Engineer: The target is a toxin, or one domain of it, and the site is a mostly helical surface bordered by strands and loops. The binder is a 94-residue minibinder.

Target: MPTYEVQVRPAAIRALRRIAHADRDRIQAAIGLLAADPRPPNSHRLAGRPAYRVRVGDYRIIYTCDDGLLVIVVVTLGHRRDVYRR

Starting binder: EGRLPAEQAARVRALIERAKGMPIDERVAEQRRWAESVGREDARRLARYARELLRDRRDRLSAEERFIRGFFLLAGRIVLGDDSDDVSFPFFFR

Predicted complex (target, then binder):
Amino acid sequence: MPTYEVQVRPAAIRALRRIAHADRDRIQAAIGLLAADPRPPNSHRLAGRPAYRVRVGDYRIIYTCDDGLLVIVVVTLGHRRDVYRR
Amino acid sequence: EGRLPAEQAARVRALIERAKGMPIDERVAEQRRWAESVGREDARRLARYARELLRDRRDRLSAEERFIRGFFLLAGRIVLGDDSDDVSFPFFFR
């Protein structure tokens, strides 16, 4: 199984810096693990976009995956704002 | 020497094979469990090894090598505590 290269966009980096170290480490671990398997069972393809979402604790990671180039780009990170909707 | 990093790289690859089919949170838990099994002294040595490769940037690392190196760095942070006050993200993924 090929390993993907992972890139993180500036907006996602800024979001990570605002997160507490313990949660940040967990999210960073999850992002790295996408490199070995970019579509884990709990991932979901976003409608109308070539992007995916995966949840890690109270956070969502939004990323793209290019199988031709073997590249993942983490576009942004979401907070618990969806908790109020649910 | 390459004994410790090579042995732990093999364990990381085996972990990834066992983790196939797991949700991401469970894989993170498996990584934490692996890191704790390594012990603090070895985690420090792996993190130093990984930092030296990243800092030097003399060789272009493959995606797999970057993945394993990121494993070592992040595991070191998990095992050694929160003394890192500067997150140089995304060094784990370059």
């Amino acid at each position: 199984m090929p390993t993907y290269e992972v890139q993180v966009r500036p907006a996602a980096i800024r979001a990570l810096r605002r997160i507490a170290h313990a949660d940040r480490d967990r999210i960073q671990a999850a992002i790295g693990l996408l490199a070995a398997d970019p579509r884990p069972p709990n991932s979901h393809r976003l409608a109308g976009r070539p992007a995916y979402r995966v949840r890690v604790g109270d956070y969502r990671i939004i990323y793209t995956c290019d199988d031709g180039l073997l590249v993942i780009v983490v576009v942004t990170l979401g907070h618990r704002r969806d908790v109020y909707r649910r | 020497e390459g004994r410790l990093p090579a042995e732990q790289a093999a364990r990381v690859r085996a972990l990834i094979e066992r983790a196939k089919g797991m949700p991401i949170d469970e894989r993170v838990a498996e990584q934490r469990r692996w890191a704790e099994s390594v012990g603090r002294e070895d985690a420090r040595r792996l993190a130093r090894y990984a930092r030296e490769l990243l800092r030097d940037r003399r060789d272009r690392l493959s995606a797999e090598e970057r993945f394993i190196r990121g494993f070592f760095l992040l595991a070191g942070r998990i095992v050694l505590g929160d003394d890192s006050d500067d997150v140089s993200f995304p060094f784990f993924f370059r």

Analyst: None of these binders has been made or tested; the structures and binding effects are all predictions.

Engineer: The first candidate is D85E, at a loop position with no steady target contact. Is it worse at binding than the start?

Analyst: No, it's predicted to be better, and becomes the incumbent, the design that further swaps build on. E85 has no steady contact either. Binder F91 gains packing against target Q28, while binder R77 nears the like-charged target R24, so the contacts don't clearly explain the gain.

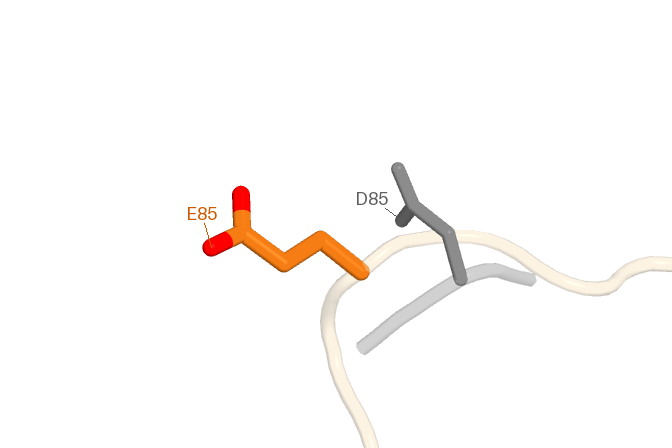
D85E, with the old side chain gray and the new orange; target residues, blue when shown, are too distant to draw. Dashes in these pictures mark polar contacts in a single prediction; some don't hold up in repeat predictions, and the text doesn't count them.

Engineer: Next come I24V and R27Q in helix 2. I24 rests against target A30, P40 and V54, with a backbone hydrogen bond to N42. R27 touches target L33 and P40 and salt-bridges D37. Does this candidate bind more or less avidly?

Analyst: Less avidly, the prediction suggests. The binder sits differently, with V24 against target V8, L16 and Q28, and Q27 unengaged. Reduced hydrophobic bulk or the lost charge pair could be responsible.

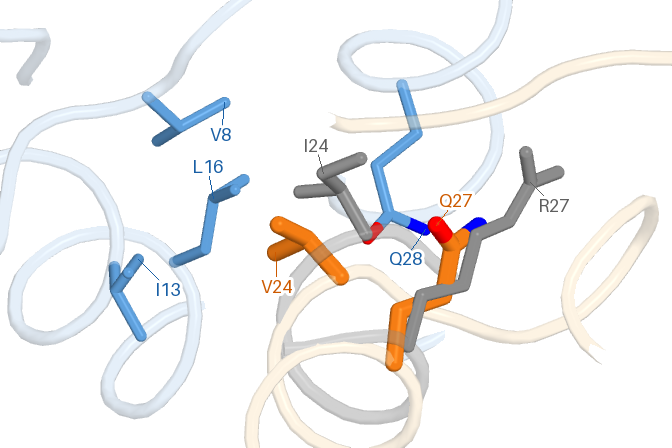
I24V and R27Q, with target V8, I13, L16 and Q28.

Engineer: L74, in helix 4, touches target D25 and A29, while F93 in the tail has no steady partner. Is binding lost with L74N and F93L?

Analyst: Yes, predicted binding declines. N74 only grazes target A29 and L93 stays free. Lost packing at 74 is the likelier cause, though this pair can't establish that.

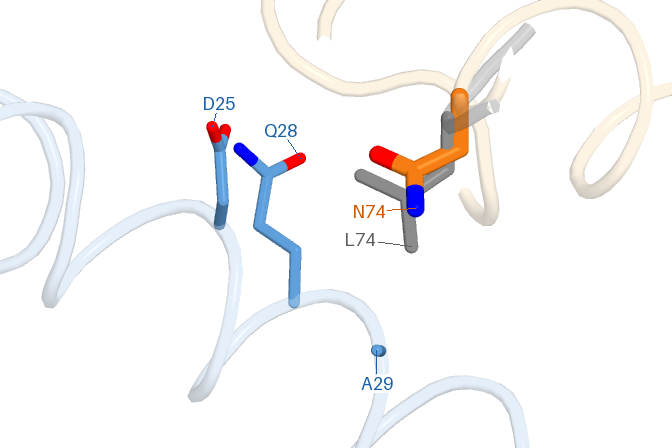
L74N, with target D25, Q28 and A29.

Engineer: In helix 4, F67 lies against target T3, G32 and A36, and R77 salt-bridges target D25 near R24. Is the F67L, R77V candidate worse than the incumbent?

Analyst: Yes, it's predicted to be far worse. No reliable bound arrangement emerges, so there are no new contacts to interpret, and neither swap can be blamed alone.

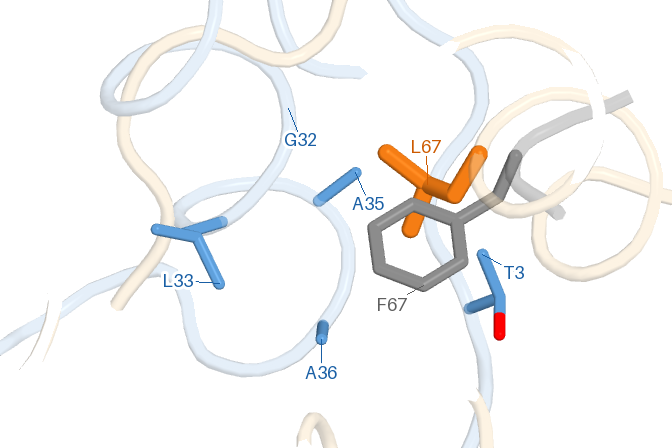
F67L laid onto the earlier pose, with target T3, G32, L33, A35 and A36.

Engineer: Binder D25, in helix 2, hydrogen-bonds to the backbone of target G57, and loop residue F89 touches target I13 and L16. After D25E and F89Y, is binding more or less avid?

Analyst: Far less, as modelled. In a different pose, E25 meets target R17 and Y89 pairs backbones with target V8. Either swap might have unsettled the original arrangement.

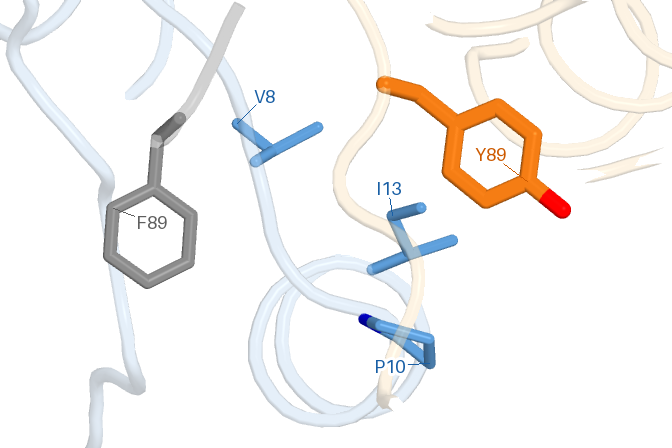
F89Y, with target V8, P10 and I13.

Engineer: Loop residue G21 brushes target D37 and P41, and Q31 in helix 2 brushes target A29. Is binding lost with G21L and Q31R?

Analyst: Yes, computed binding falls sharply, with no trustworthy placement. The loop may need glycine's flexibility, or arginine may fit poorly beside the target helix.

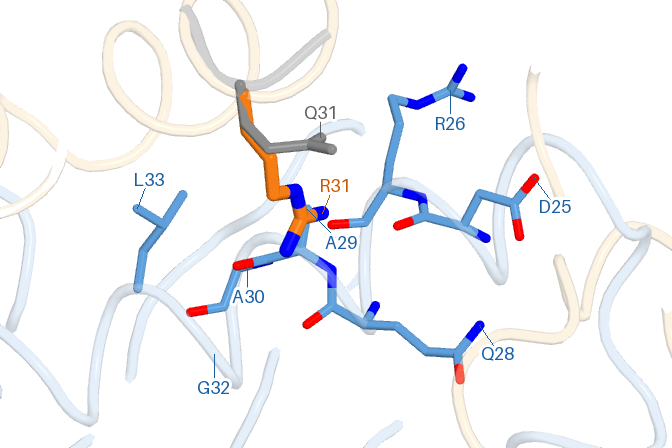
Q31R laid onto the earlier pose, with target residues including R26, A29 and L33.

Engineer: Take D25E alone, changing the binder aspartate that bonds to target G57. Is that worse than the incumbent?

Analyst: Yes, far worse in the prediction. The pose changes again, with E25 against target R17, so this swap suffices without F89Y. The charge is unchanged, which suggests that the hydrogen bond depends on aspartate's shorter reach.

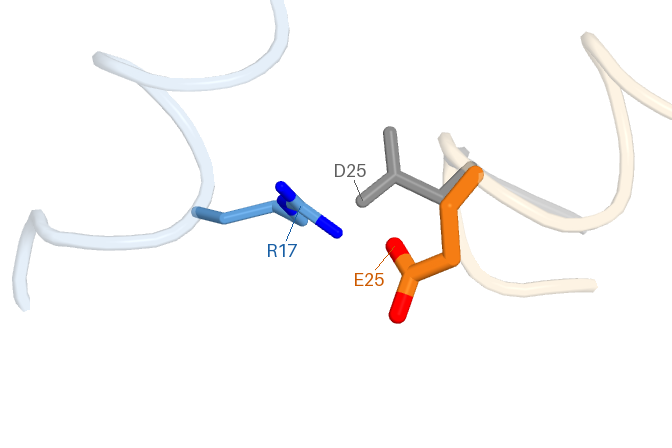
D25E, with target R17.

Engineer: D56, in helix 3, makes no lasting target contact. After D56E, does the binder hold more or less avidly?

Analyst: Apparently neither; predicted binding looks unchanged, and the incumbent stays. E56 also lacks a target partner, which probably explains why the extra length is tolerated here.

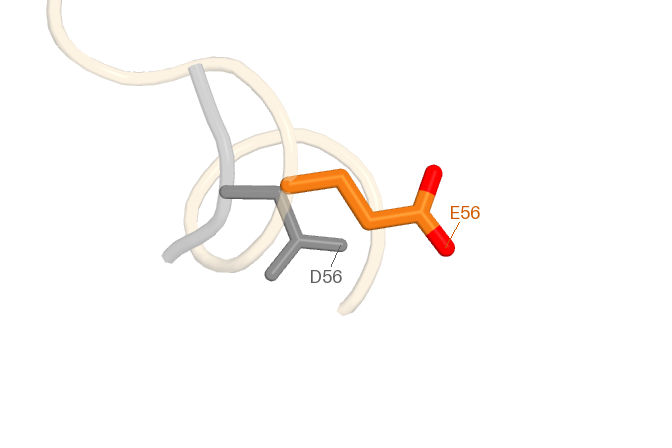
D56E, with no target residue near enough to draw.

Engineer: Now L74N alone replaces the leucine against target D25 and A29. Is binding lost?

Analyst: Yes, it's expected to decline, even without F93L. N74 merely skims both residues. A polar amide probably can't replace leucine's nonpolar packing along the target helix.

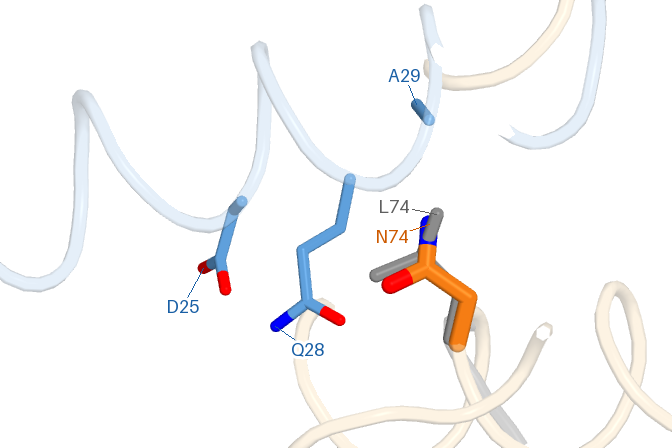
L74N, with target D25, Q28 and A29.

Engineer: L74K changes that same leucine, and D83N changes a loop residue touching target H21. Is this candidate worse than the incumbent?

Analyst: Yes, far worse, as computed. Neither new residue holds a contact, and the binder shifts, pulling its I16 off target A36 and its R27 off target L33 and P40. That fits a need for nonpolar packing at 74, though D83N may contribute.

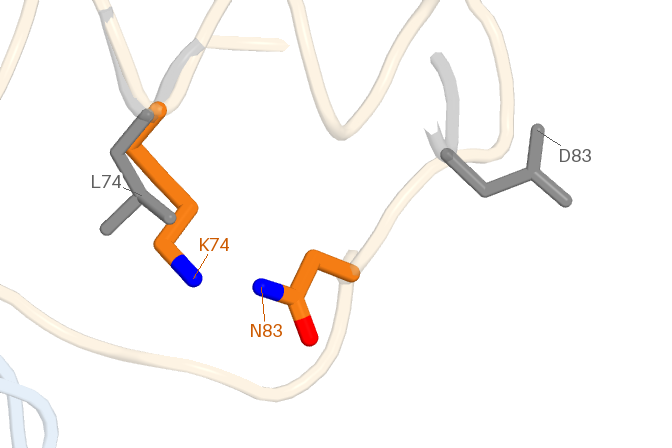
L74K and D83N, with no target residue near enough to draw.

Engineer: D59P changes a loop residue with no steady contact, and F67L changes the ring against target T3, G32 and A36. More or less avid?

Analyst: More avid, the prediction suggests, and both swaps join D85E in the incumbent. P59 stays free, and L67 keeps target T3 and G32. Binder K20 and G21 gain contacts with target D37, and binder I24 reaches target V56. Proline may stiffen the loop, or the smaller leucine may allow closer seating. Since L67 is acceptable here, R77V becomes the stronger suspect in the earlier pairing.

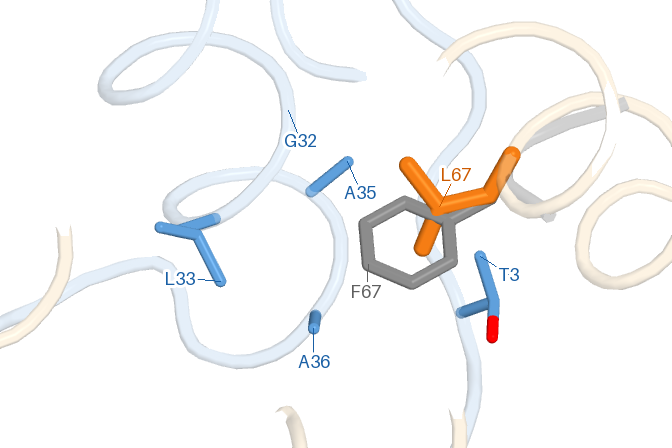
F67L, with target T3, G32, L33, A35 and A36.

Engineer: F92, in the binder's tail, rests on target V8. Is binding lost with F92Y?

Analyst: No, it's predicted to be preserved, and the incumbent stands. Y92 only brushes target V6, so the V8 contact seems dispensable.

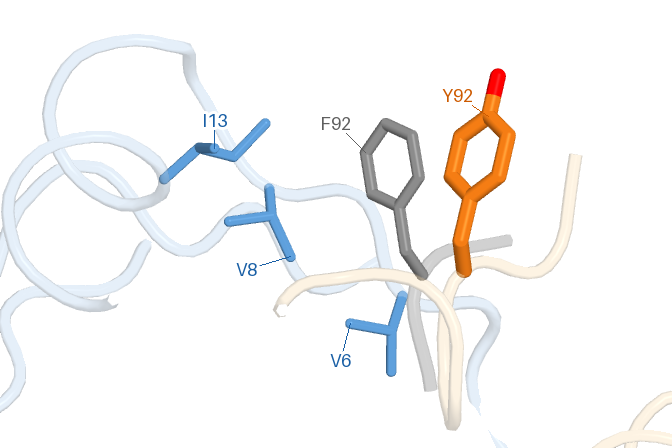
F92Y, with target V6, V8 and I13.

Engineer: Binder I16, in helix 1, touches target A36, and tail residue F91 touches target Q28 and G32. Is the I16F, F91T candidate worse?

Analyst: Yes, modelled binding is far worse. F16 reaches target M1, L33 and A36, but T91 disengages, and binder K20 and G21 lose target D37. The added ring may displace the neighbouring loop, or the removed ring may be needed.

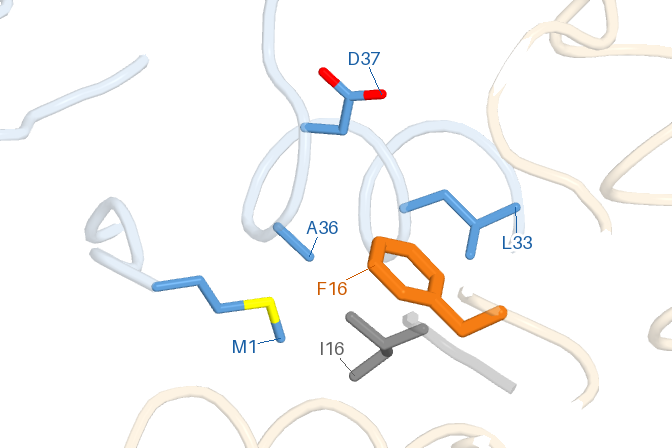
I16F, with target M1, L33, A36 and D37.

Engineer: In helix 2, I24 now nestles among target A30, L34, P40, V54 and V56, and V28 meets target R26, A29 and A30. After I24T and V28L, is binding more or less avid?

Analyst: Far less, by prediction. Both new residues land on target I13 in a different pose. Threonine may be too small and polar for the hydrophobic patch, or leucine too bulky against the helix.

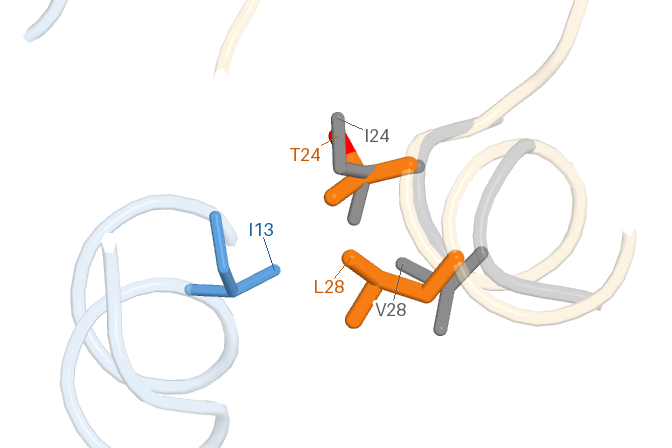
I24T and V28L, with target I13.

Engineer: V28H changes that same valine, and F91M changes the ring on target Q28 and G32. Is binding lost?

Analyst: Yes, predicted binding drops steeply. The binder relocates, with H28 on target I13 and M91 against target V6, V8 and I31. Both larger residues at 28 accompany a changed pose, which suggests crowding, though neither appears alone.

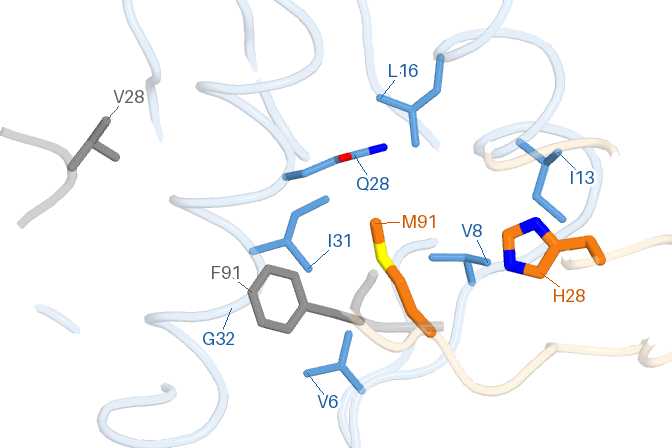
V28H and F91M, with target residues including V6, V8, I13 and I31.

Engineer: P23, in the loop before helix 2, lightly touches target P41 and N42. Is P23I worse than the incumbent?

Analyst: Yes, far worse, as modelled. I23 packs against target N42, but hydrogen bonds from binder G21 to target D37 and from binder R27 to target L33 disappear. Proline probably shapes the backbone that positions these neighbours.

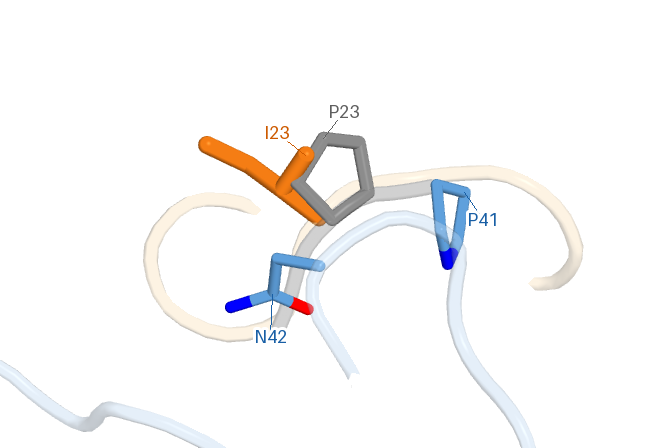
P23I, with target P41 and N42.

Engineer: F71, in helix 4, covers target G32 and L33, and F92 touches target V8. With F71M and F92W, is binding more or less avid?

Analyst: Apparently neither; computed binding is comparable, so the incumbent remains. M71 keeps both partners, while W92 has no steady one. Methionine's flexible nonpolar chain seems able to stand in for the ring.

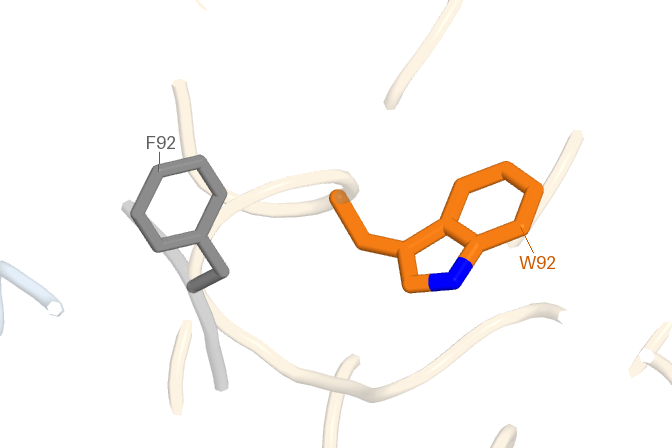
F92W, with no target residue near enough to draw.

Engineer: Loop residue M22 grazes target P40 and P41. Is binding lost with M22I?

Analyst: Yes, it's predicted to decline. I22 has no steady contact, and binder D25 loses its bond to target G57. Branching close to the backbone may distort the lead-in to helix 2.

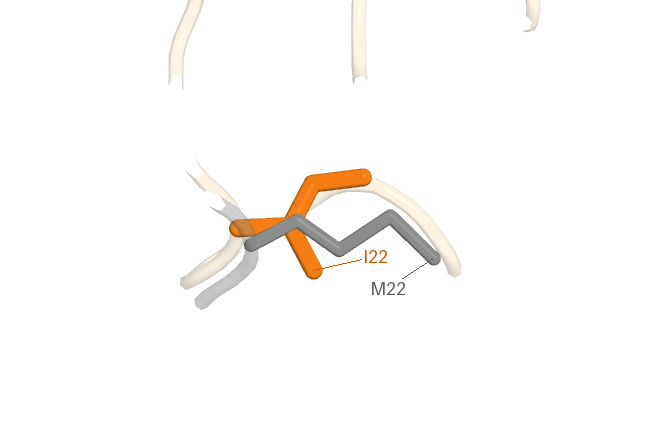
M22I, with no target residue near enough to draw.

Engineer: Which candidate ranks highest overall?

Analyst: The one carrying D59P, F67L and D85E. It is predicted to bind far better than the start, with a confidently modelled interface in which E85 salt-bridges target R17.

Its sequence: EGRLPAEQAARVRALIERAKGMPIDERVAEQRRWAESVGREDARRLARYARELLRDRRPRLSAEERLIRGFFLLAGRIVLGDDSEDVSFPFFFR

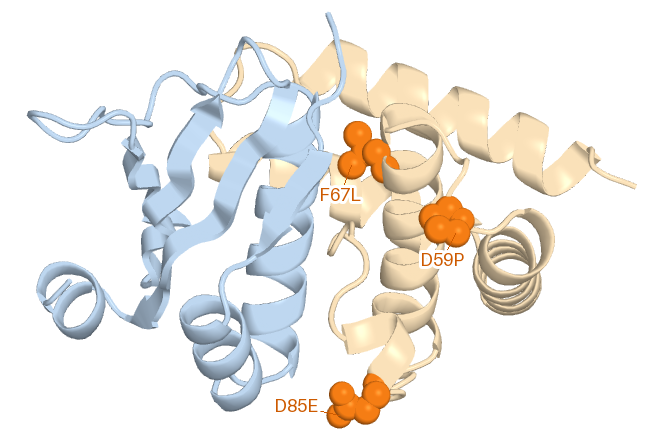
The final complex, with the target pale blue, the binder pale orange, and the D59P, F67L and D85E side chains as orange spheres.

Engineer: What does this target want from a binder?

Analyst: The predictions favor a closely fitted helix 2: hydrophobic I24 in the patch around target L34, P40 and V54, compact V28 against target A29 and A30, positive R27 beside target D37, and short D25 bonding to target G57. They also favor keeping G21, M22 and P23 in the preceding loop.

On helix 4, they favor nonpolar side chains at 67, 71 and 74, with R77 paired to target D25. In the tail, the preferred design keeps aromatic F89 on target I13 and L16 and F91 on target Q28 and G32, while 92 accepts other aromatics.

The clearest swaps to avoid are D25E, P23I, M22I and L74N, each predicted to weaken binding alone. Smaller residues at 24, larger ones at 28, and loss of the arginines at 27 and 77 or the ring at 91 also look unfavorable, though that evidence comes only from paired swaps.